Our target is a knottin scorpion toxin-like domain-containing protein from seed plants (Spermatophyta).

Here is its sequence: MDLSPKLSAVILLLLLLGSTGMECHSQSHRFKGPCVRDANCATVCLTEGFTGGKCEGFRSRCFCIKSC

And here is the starting antibody Fv, numbered sequentially along each chain: VH: EVQLVQSGPELKKPGASVKVSCKASGYTFTSPYMNWVRQAPGQGLEWMGWINTDTGETTYADDFKGRFVFSLDTSVSTAYLQISSLKAEDTAVYYCERPNSFDNWGQGTLVTVSS VL: DIQVTQSPSSLSASVGDRVTITCITSTDILGVLNWYQQKPGKVPKLLISGASTLQPGVPSRFSGSGSGTDFTLTISSLQPEDVATYYCLQNYESTFTFGQGTKVEIK

The predicted pose of the binder on its target:
């Protein structure tokens, strides 16, 4: 049984599926002050339709997180 | 282990100055906020302001604009609170606090201002 | 600065009682509210962040709720070790504000 073409396609598909499982980060539009706790950020991000949030960047801004 | 170790108690006369230190260890100092919190004897917590330990940017609560100055020495991972023209009403415990998921507080520094 | 009104200023309850503490803010803070416990002679301890997220190691009898401007800390069954003063803190904007505190005692 020649698996080379099918195995290559399966490997390529698995690589593509792996890359599509990454998290997407978007800066919150509603969080106003310095982002000092991830849970505070996450709470605001839920109101923006995201599943989580994290304080990131040198100015410690709130970034909202979802699977993309 | 994360620690915030503050300088020892101070006894001062009105009109003097004091500088409280808060030495951080066990984490990257520039991560990046330090709060200062006051508690007068028998009273509640008052948020005084924060300093960004990466950029040096400061923000003060309205009641603490003027005689209260935050500063840093990043070479020794230390934040400072300086109070000038001390008044009896400045008698309090002063805390540094790292606002993060683990919430780290210094042990507090009692500053007593008495004639 | 955002005003924060905490109530009651003190309360006395029996072991096992349900205790509620309320913070009301002058503007919507989108749930960016934390709760602290300070036992006599101790430094404050963070209990709850983001209005409702318990910190690791905090007993499950503690809970936080609320949105908009109205927030509540609840102790479902008061224990002797819960004697403390409780504070809320808003940190939604560039300046933060503590509530005045609620002293909790056992009858």
């Amino acid at each position: 049984m020649d698996l080379s073409p099918k195995l290559s396609a399966v490997i390529l598909l698995l690589l593509l599926l792996g890359s599509t499982g990454m998290e997407c980060h978007s800066q919150s539009h509603r969080f106003k002050g310095p982002c000092v706790r991830d849970a505070n950020c996450a709470t605001v991000c839920l109101t923006e339709g995201f599943t989580g949030g994290k304080c990131e960047g040198f100015r410690s801004r709130c970034f909202c997180i979802k699977s993309c | 282990e994360v620690q915030l170790v503050q300088s020892g108690p101070e006894l001062k006369k009105p009109g003097a100055s004091v500088k409280v230190s808060c030495k951080a260890s066990g984490y990257t100092f520039t991560s990046p906020y330090m709060n200062w919190v006051r508690q007068a004897p028998g009273q509640g917590l008052e948020w005084m302001g924060w300093i960004n330990t990466d950029t040096g940017e400061t923000t003060y609560a309205d009641d603490f604009k003027g005689r209260f100055v935050f500063s840093l020495d990043t070479s020794v991972s230390t934040a400072y609170l300086q109070i000038s023209s001390l008044k009896a009403e400045d008698t309090a415990v002063y805390y540094c606090e790292r606002p993060n998921s683990f919430d780290n507080w210094g042990q507090g520094t009692l500053v007593t201002v008495s004639s | 600065d955002i005003q924060v009104t905490q109530s009651p200023s003190s309360l006395s309850a029996s072991v096992g009682d349900r205790v509620t503490i309320t913070c009301i803010t002058s503007t919507d803070i989108l749930g960016v509210l934390n709760w602290y416990q300070q036992k006599p002679g101790k430094v404050p301890k963070l209990l709850i962040s983001g209005a409702s997220t318990l910190q690791p190691g905090v007993p499950s009898r503690f809970s936080g709720s609320g949105s908009g401007t109205d927030f509540t800390l609840t102790i479902s069954s008061l224990q002797p070790e819960d004697v403390a003063t409780y504070y809320c803190l808003q940190n939604y904007e560039s300046t933060f504000t503590f509530g005045q505190g609620t002293k909790v005692e056992i009858k």

The structures and binding effects we discuss are computed rather than measured, and they could be mistaken.

## Mutant 1: light-chain L30Y

We begin with light-chain L30Y, and predicted binding is weakened relative to the running best, for now the starting design. The leucine, in CDR-L1, packs against target R30 and V44. With tyrosine, the complex has no reliable placement, so we cannot inspect new contacts. Perhaps this spot needs leucine's particular shape. We keep L30.

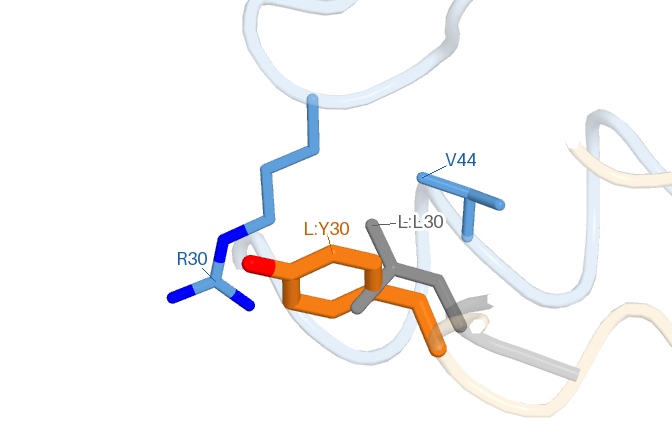
Light-chain L30Y beside target R30 and V44, with the old side chain gray, the new one orange and target residues blue. In every panel, a dashed line is a polar contact in that particular model; only those that persist from model to model count as bonds in the text.

## Mutant 2: heavy-chain N100K, light-chain V32N and Y92V

Together, heavy-chain N100K and light-chain V32N and Y92V are predicted to weaken binding. Beforehand, heavy-chain N100 makes a backbone hydrogen bond with target R37, and light-chain V32 rests on target F31 and N40. Light-chain Y92 lies along target F31 and K32 and hydrogen-bonds to the backbone of R30 and G33. The mutant's pose is uncertain, and we cannot single out a culprit. We drop all three.

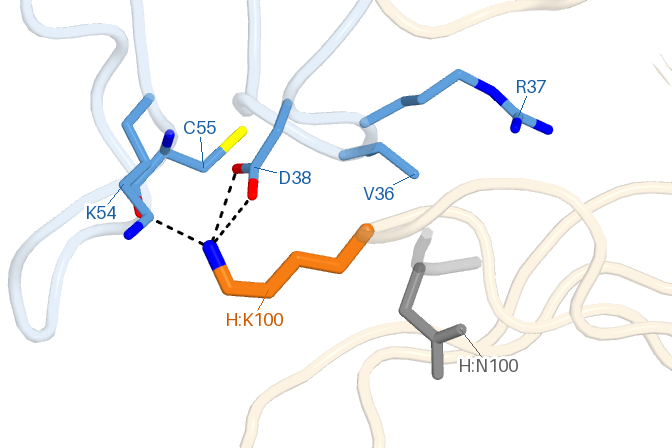
Heavy-chain N100K with target V36, R37, D38, K54 and C55.

## Mutant 3: heavy-chain S101N, light-chain G50V and N91D

Swap in heavy-chain S101N with light-chain G50V and N91D, and we get a stronger predicted binder. Light-chain D91, in CDR-L3, keeps the asparagine's hydrogen bond to target N40 and adds a salt bridge to target R37. In CDR-L2, V50 trades glycine's backbone hydrogen bonds with target N40 and T43 for packing across A39, N40 and T43. Heavy-chain 101 only grazes the target, before and after.

Elsewhere, light-chain Y92 reaches target V44, while target R37 loses heavy-chain E97 and light-chain L46, and target N40 loses its hydrogen bond with light-chain N34. The new charge pair and the covered helix are both plausible gains, but we cannot divide the credit. This becomes the running best.

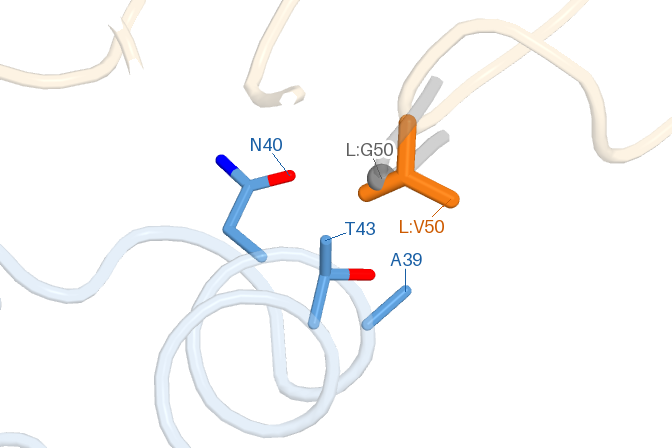
Light-chain G50V with target A39, N40 and T43.

## Mutant 4: heavy-chain P99G

In the heavy-chain P99G mutant, the modelled association is weaker than in the running best. This CDR-H3 proline sits against target V36. Glycine instead makes a backbone hydrogen bond with target R37, which also gains heavy-chain E97 and F102 but loses N100. Heavy-chain Y33 hydrogen-bonds to target S60 and leaves P34, and heavy-chain P32 leaves S60. Proline's packing and stiffness may be worth more than the new contacts, so it stays.

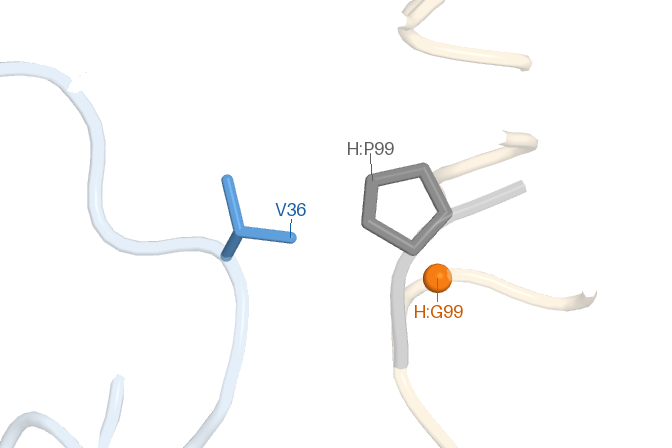
Heavy-chain P99G with target V36.

## Mutant 5: light-chain L30T

For light-chain L30T, the prediction is greatly weakened binding relative to the running best. Threonine is shorter and more polar than the leucine that spans target R30 and V44, and no dependable pose emerges. With both a larger and a smaller residue faring worse, I suspect a close nonpolar fit. Leucine remains.

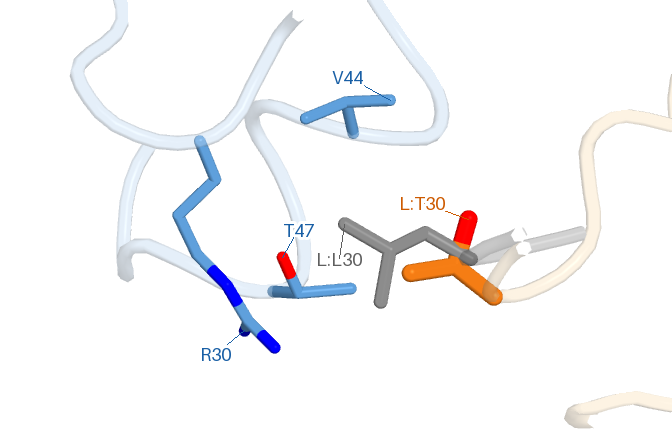
Light-chain L30T, laid onto the earlier design's pose, with target R30, V44 and T47.

## Mutant 6: heavy-chain D54E

Heavy-chain D54E is expected to leave binding about as it is. Aspartate and glutamate at this CDR-H2 position both lie against target F58. The charge is unchanged, and the extra methylene apparently adds little. We stay with D54.

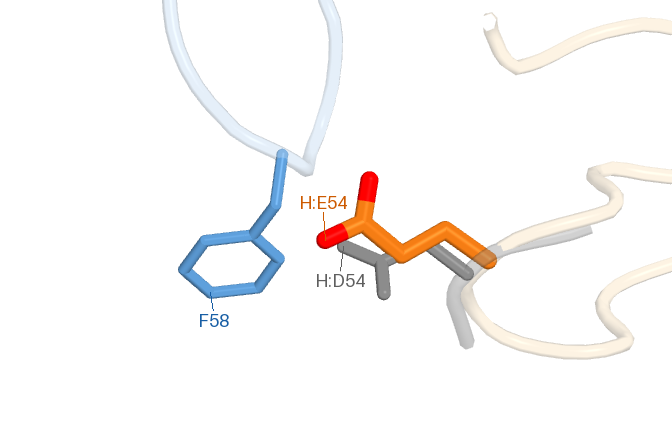
Heavy-chain D54E with target F58.

## Mutant 7: heavy-chain Y33D and D54N

Put in heavy-chain Y33D and D54N, and the antibody ends up a much weaker predicted binder. Y33, in CDR-H1, covers target P34 and V36, while D54 touches target F58. The mutant cannot be placed with confidence. A charged group is a poor substitute for a ring on a nonpolar patch, though this pair does not isolate that effect. Neither substitution is kept.

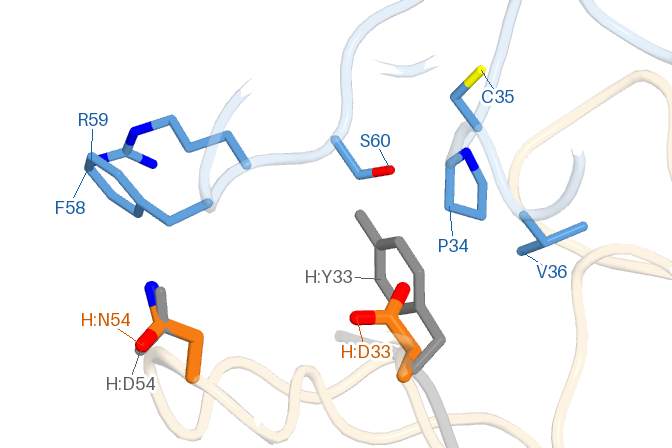
Heavy-chain Y33D and D54N, laid onto the earlier design's pose, with target P34, C35, V36, F58, R59 and S60.

## Mutant 8: heavy-chain Y33L, light-chain V32F and F96I

With heavy-chain Y33L and light-chain V32F and F96I, computed binding is far weaker than in the running best. Heavy-chain Y33 and light-chain F96 both press on target P34 and V36, and light-chain V32 meets target N40. We have removed both rings from one patch and added bulk at another. Either change could matter, and the unresolved pose cannot tell us which. We discard the set.

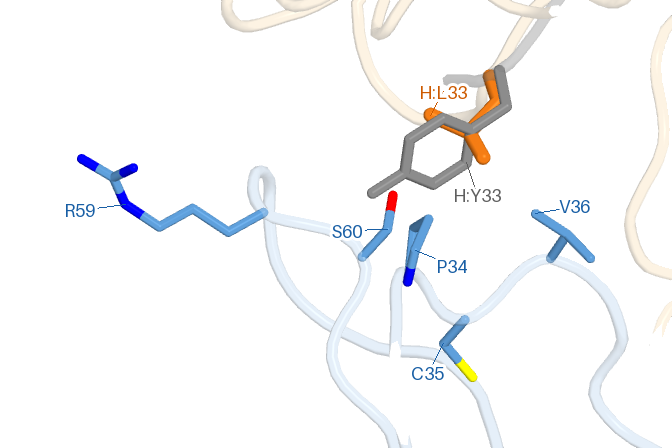
Heavy-chain Y33L with target P34, C35, V36, R59 and S60.

## Mutant 9: light-chain V32I

Next is light-chain V32I, where predicted binding falls relative to the running best. Isoleucine keeps valine's contact with target N40 and also reaches T43. But target R37 loses its hydrogen bond with heavy-chain N100 and its salt bridge with heavy-chain D103, and light-chain L30 slips off target R30. The added bulk may nudge the whole interface out of position. We retain valine.

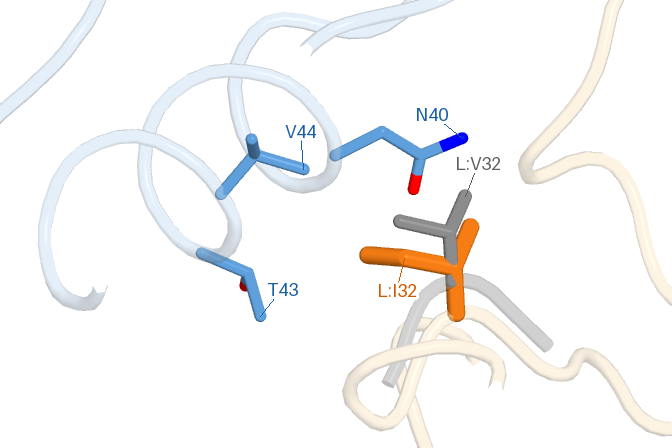
Light-chain V32I with target N40, T43 and V44.

## Mutant 10: light-chain L30I, N34D and F96L

The combination of light-chain L30I, N34D and F96L is predicted to weaken binding sharply. In the running best, L30 contacts target R30 and V44, N34 just brushes target R37 and N40, and F96 covers target P34 and V36. The mutant finds no convincing arrangement, so the contacts cannot explain the loss or assign it to one substitution. None goes forward.

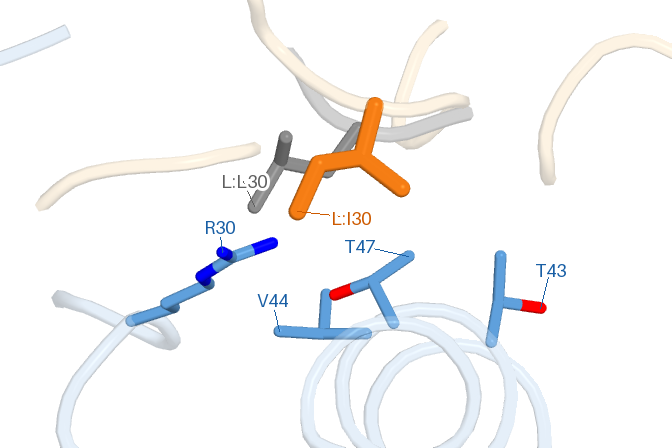
Light-chain L30I with target R30, T43, V44 and T47.

## Mutant 11: light-chain N34Q

Swap in light-chain N34Q, and the antibody comes out a stronger binder in the prediction. The CDR-L1 asparagine hardly reaches target R37 and N40. Glutamine, one methylene longer, packs against R37 and hydrogen-bonds to N40. Heavy-chain N101 also gains a hydrogen bond to the backbone of target A39. The same amide with more reach seems to close a gap, and this is our new running best.

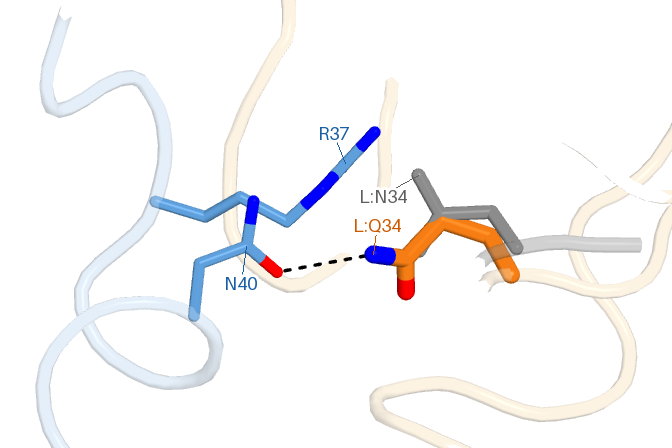
Light-chain N34Q with target R37 and N40.

## Mutant 12: light-chain D91S

In the light-chain D91S mutant, the predicted hold on the target is far weaker than in the running best. Serine preserves the hydrogen bond to target N40 but gives up the salt bridge to R37. Light-chain Q34 comes off R37, and heavy-chain N101 loses its bond to target A39. Heavy-chain E97 pairs with R37 instead, evidently without compensating. This argues that the negative charge matters at this particular position, so D91 stays.

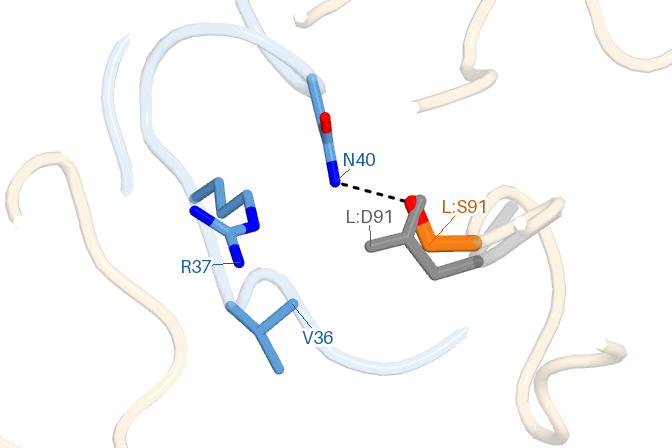
Light-chain D91S with target V36, R37 and N40.

## Mutant 13: heavy-chain N100P, light-chain E93I and S94N

For heavy-chain N100P with light-chain E93I and S94N, expected binding drops steeply relative to the running best. Heavy-chain N100 has that backbone hydrogen bond with target R37, while light-chain E93 and S94 only skim the target loop around G33 and P34. Proline could distort CDR-H3, but with three substitutions and no trustworthy pose, that is a guess. We leave them behind.

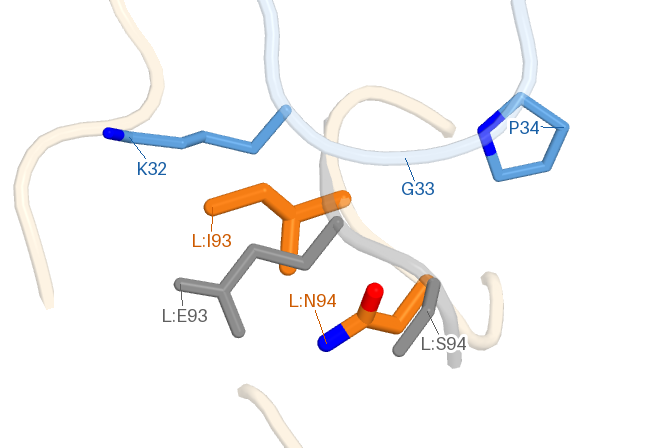
Light-chain E93I and S94N with target K32, G33 and P34.

## Mutant 14: light-chain V50F

Light-chain V50F is computed to weaken binding greatly. Valine lies against target A39 and T43, and with phenylalanine the complex has no well-defined pose. The helix surface probably leaves room for a small branched side chain but not for a ring. V50 is retained.

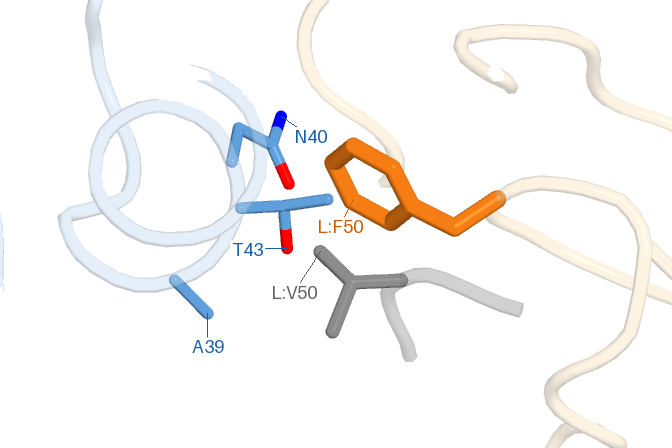
Light-chain V50F with target A39, N40 and T43.

## Mutant 15: light-chain F96S

Bring in light-chain F96S, and we have a far weaker predicted binder. The CDR-L3 phenylalanine packs on target P34 and V36, whereas serine makes no lasting contact. Light-chain Q34 also leaves target R37, and heavy-chain N101 loses target A39, although heavy-chain E97 regains its salt bridge to R37. This single substitution suggests that the ring is an anchor, consistent with the combinations containing isoleucine or leucine here. We keep F96.

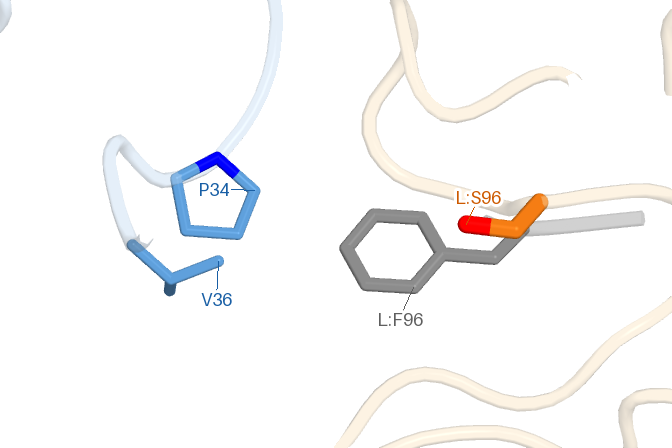
Light-chain F96S with target P34 and V36.

## Mutant 16: heavy-chain P32R and Y33D

With heavy-chain P32R and Y33D, modelled binding is much weaker than in the running best. Arginine exchanges proline's contact with target S60 for a salt bridge to D38. Aspartate abandons tyrosine's packing on target P34 and V36 and scarcely meets S60. Heavy-chain N52 gains a hydrogen bond to target S60, and heavy-chain E97 and P99 engage target R37. These gains apparently cannot make up for the missing ring, although Y33D is again accompanied by another change. Both are dropped.

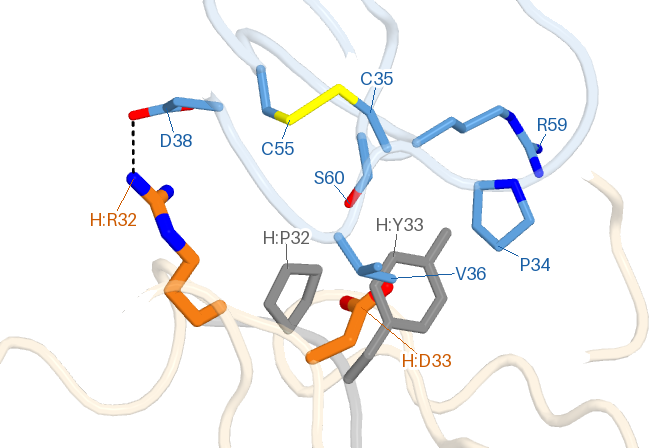
Heavy-chain P32R and Y33D with target P34, C35, V36, D38, C55, R59 and S60.

## Mutant 17: light-chain V32L

For light-chain V32L, predicted binding is weakened relative to the running best. Leucine extends valine's contact with target N40 to T43 and V44, and heavy-chain W50 picks up target V36. However, heavy-chain D103 loses its salt bridge to target R37, light-chain Y92 its hydrogen bond to the R30 backbone, and heavy-chain P32 its contact with S60. As with isoleucine, more local packing seems to cost contacts elsewhere. Valine stays.

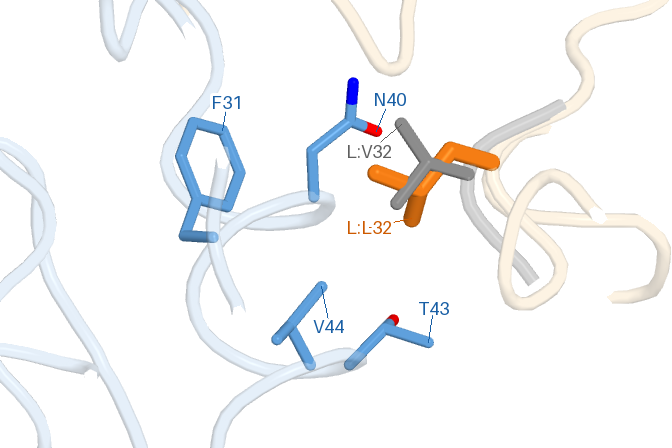
Light-chain V32L with target F31, N40, T43 and V44.

## Mutant 18: heavy-chain P32S and light-chain S94P

Together, heavy-chain P32S and light-chain S94P are predicted to strengthen binding. Heavy-chain S32 gives up proline's contact with target S60 and finds no stable replacement. Light-chain P94 settles against target G33, which serine only grazed, and neighboring light-chain E93 forms a salt bridge with target K32. Proline may hold CDR-L3 in a shape that suits this loop, but neither substitution is tested alone. We carry both forward.

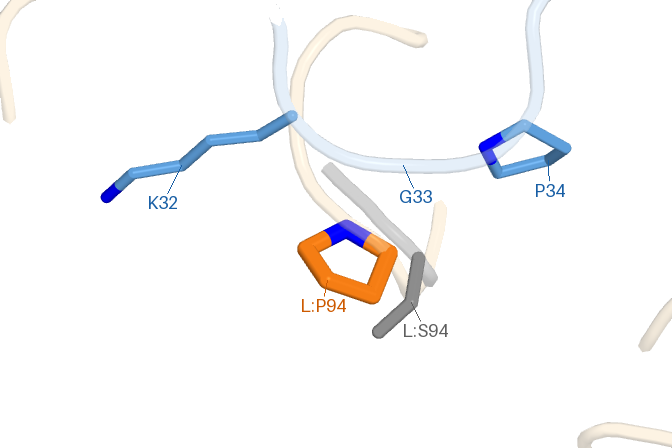
Light-chain S94P with target K32, G33 and P34.

## The resulting design

That mutant is our overall best, carrying heavy-chain P32S and S101N and light-chain N34Q, G50V, N91D and S94P. Its predicted binding is far better than that of the starting design, with moderate confidence in the modelled interface.

Here is its sequence: VH: EVQLVQSGPELKKPGASVKVSCKASGYTFTSSYMNWVRQAPGQGLEWMGWINTDTGETTYADDFKGRFVFSLDTSVSTAYLQISSLKAEDTAVYYCERPNNFDNWGQGTLVTVSS VL: DIQVTQSPSSLSASVGDRVTITCITSTDILGVLQWYQQKPGKVPKLLISVASTLQPGVPSRFSGSGSGTDFTLTISSLQPEDVATYYCLQDYEPTFTFGQGTKVEIK

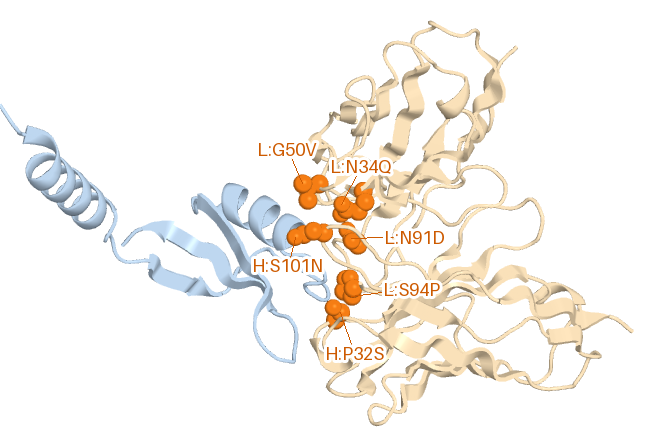
The whole final complex, with the target pale blue, the antibody pale orange and the side chains that differ from the start as orange spheres.

## What this target wants

The predictions favor a well-placed polar network around target R37 and N40. Light-chain 91 prefers aspartate, and light-chain 34 benefits from glutamine's reach. Heavy-chain N100 and D103 and light-chain Y36 complete the network at R37.

On target P34 and V36, they favor aromatic cover, most clearly from light-chain F96 and probably from heavy-chain Y33. Heavy-chain W50 and P99 add to the packing there.

Along the target helix, they favor closely fitted aliphatic side chains: leucine at light-chain 30 and valine at light-chain 32 and 50. Against the target loop from R30 to G33, the best model uses light-chain Y92, the acidic E93 and P94, though their individual contributions are not isolated.

Finally, the predictions argue against enlarging light-chain 32 or 50, replacing light-chain L30, loosening CDR-H3 with glycine at heavy-chain 99, removing the charge at light-chain 91, or stripping the rings from target P34 and V36. A new contact is worth judging by what it costs the rest of the interface.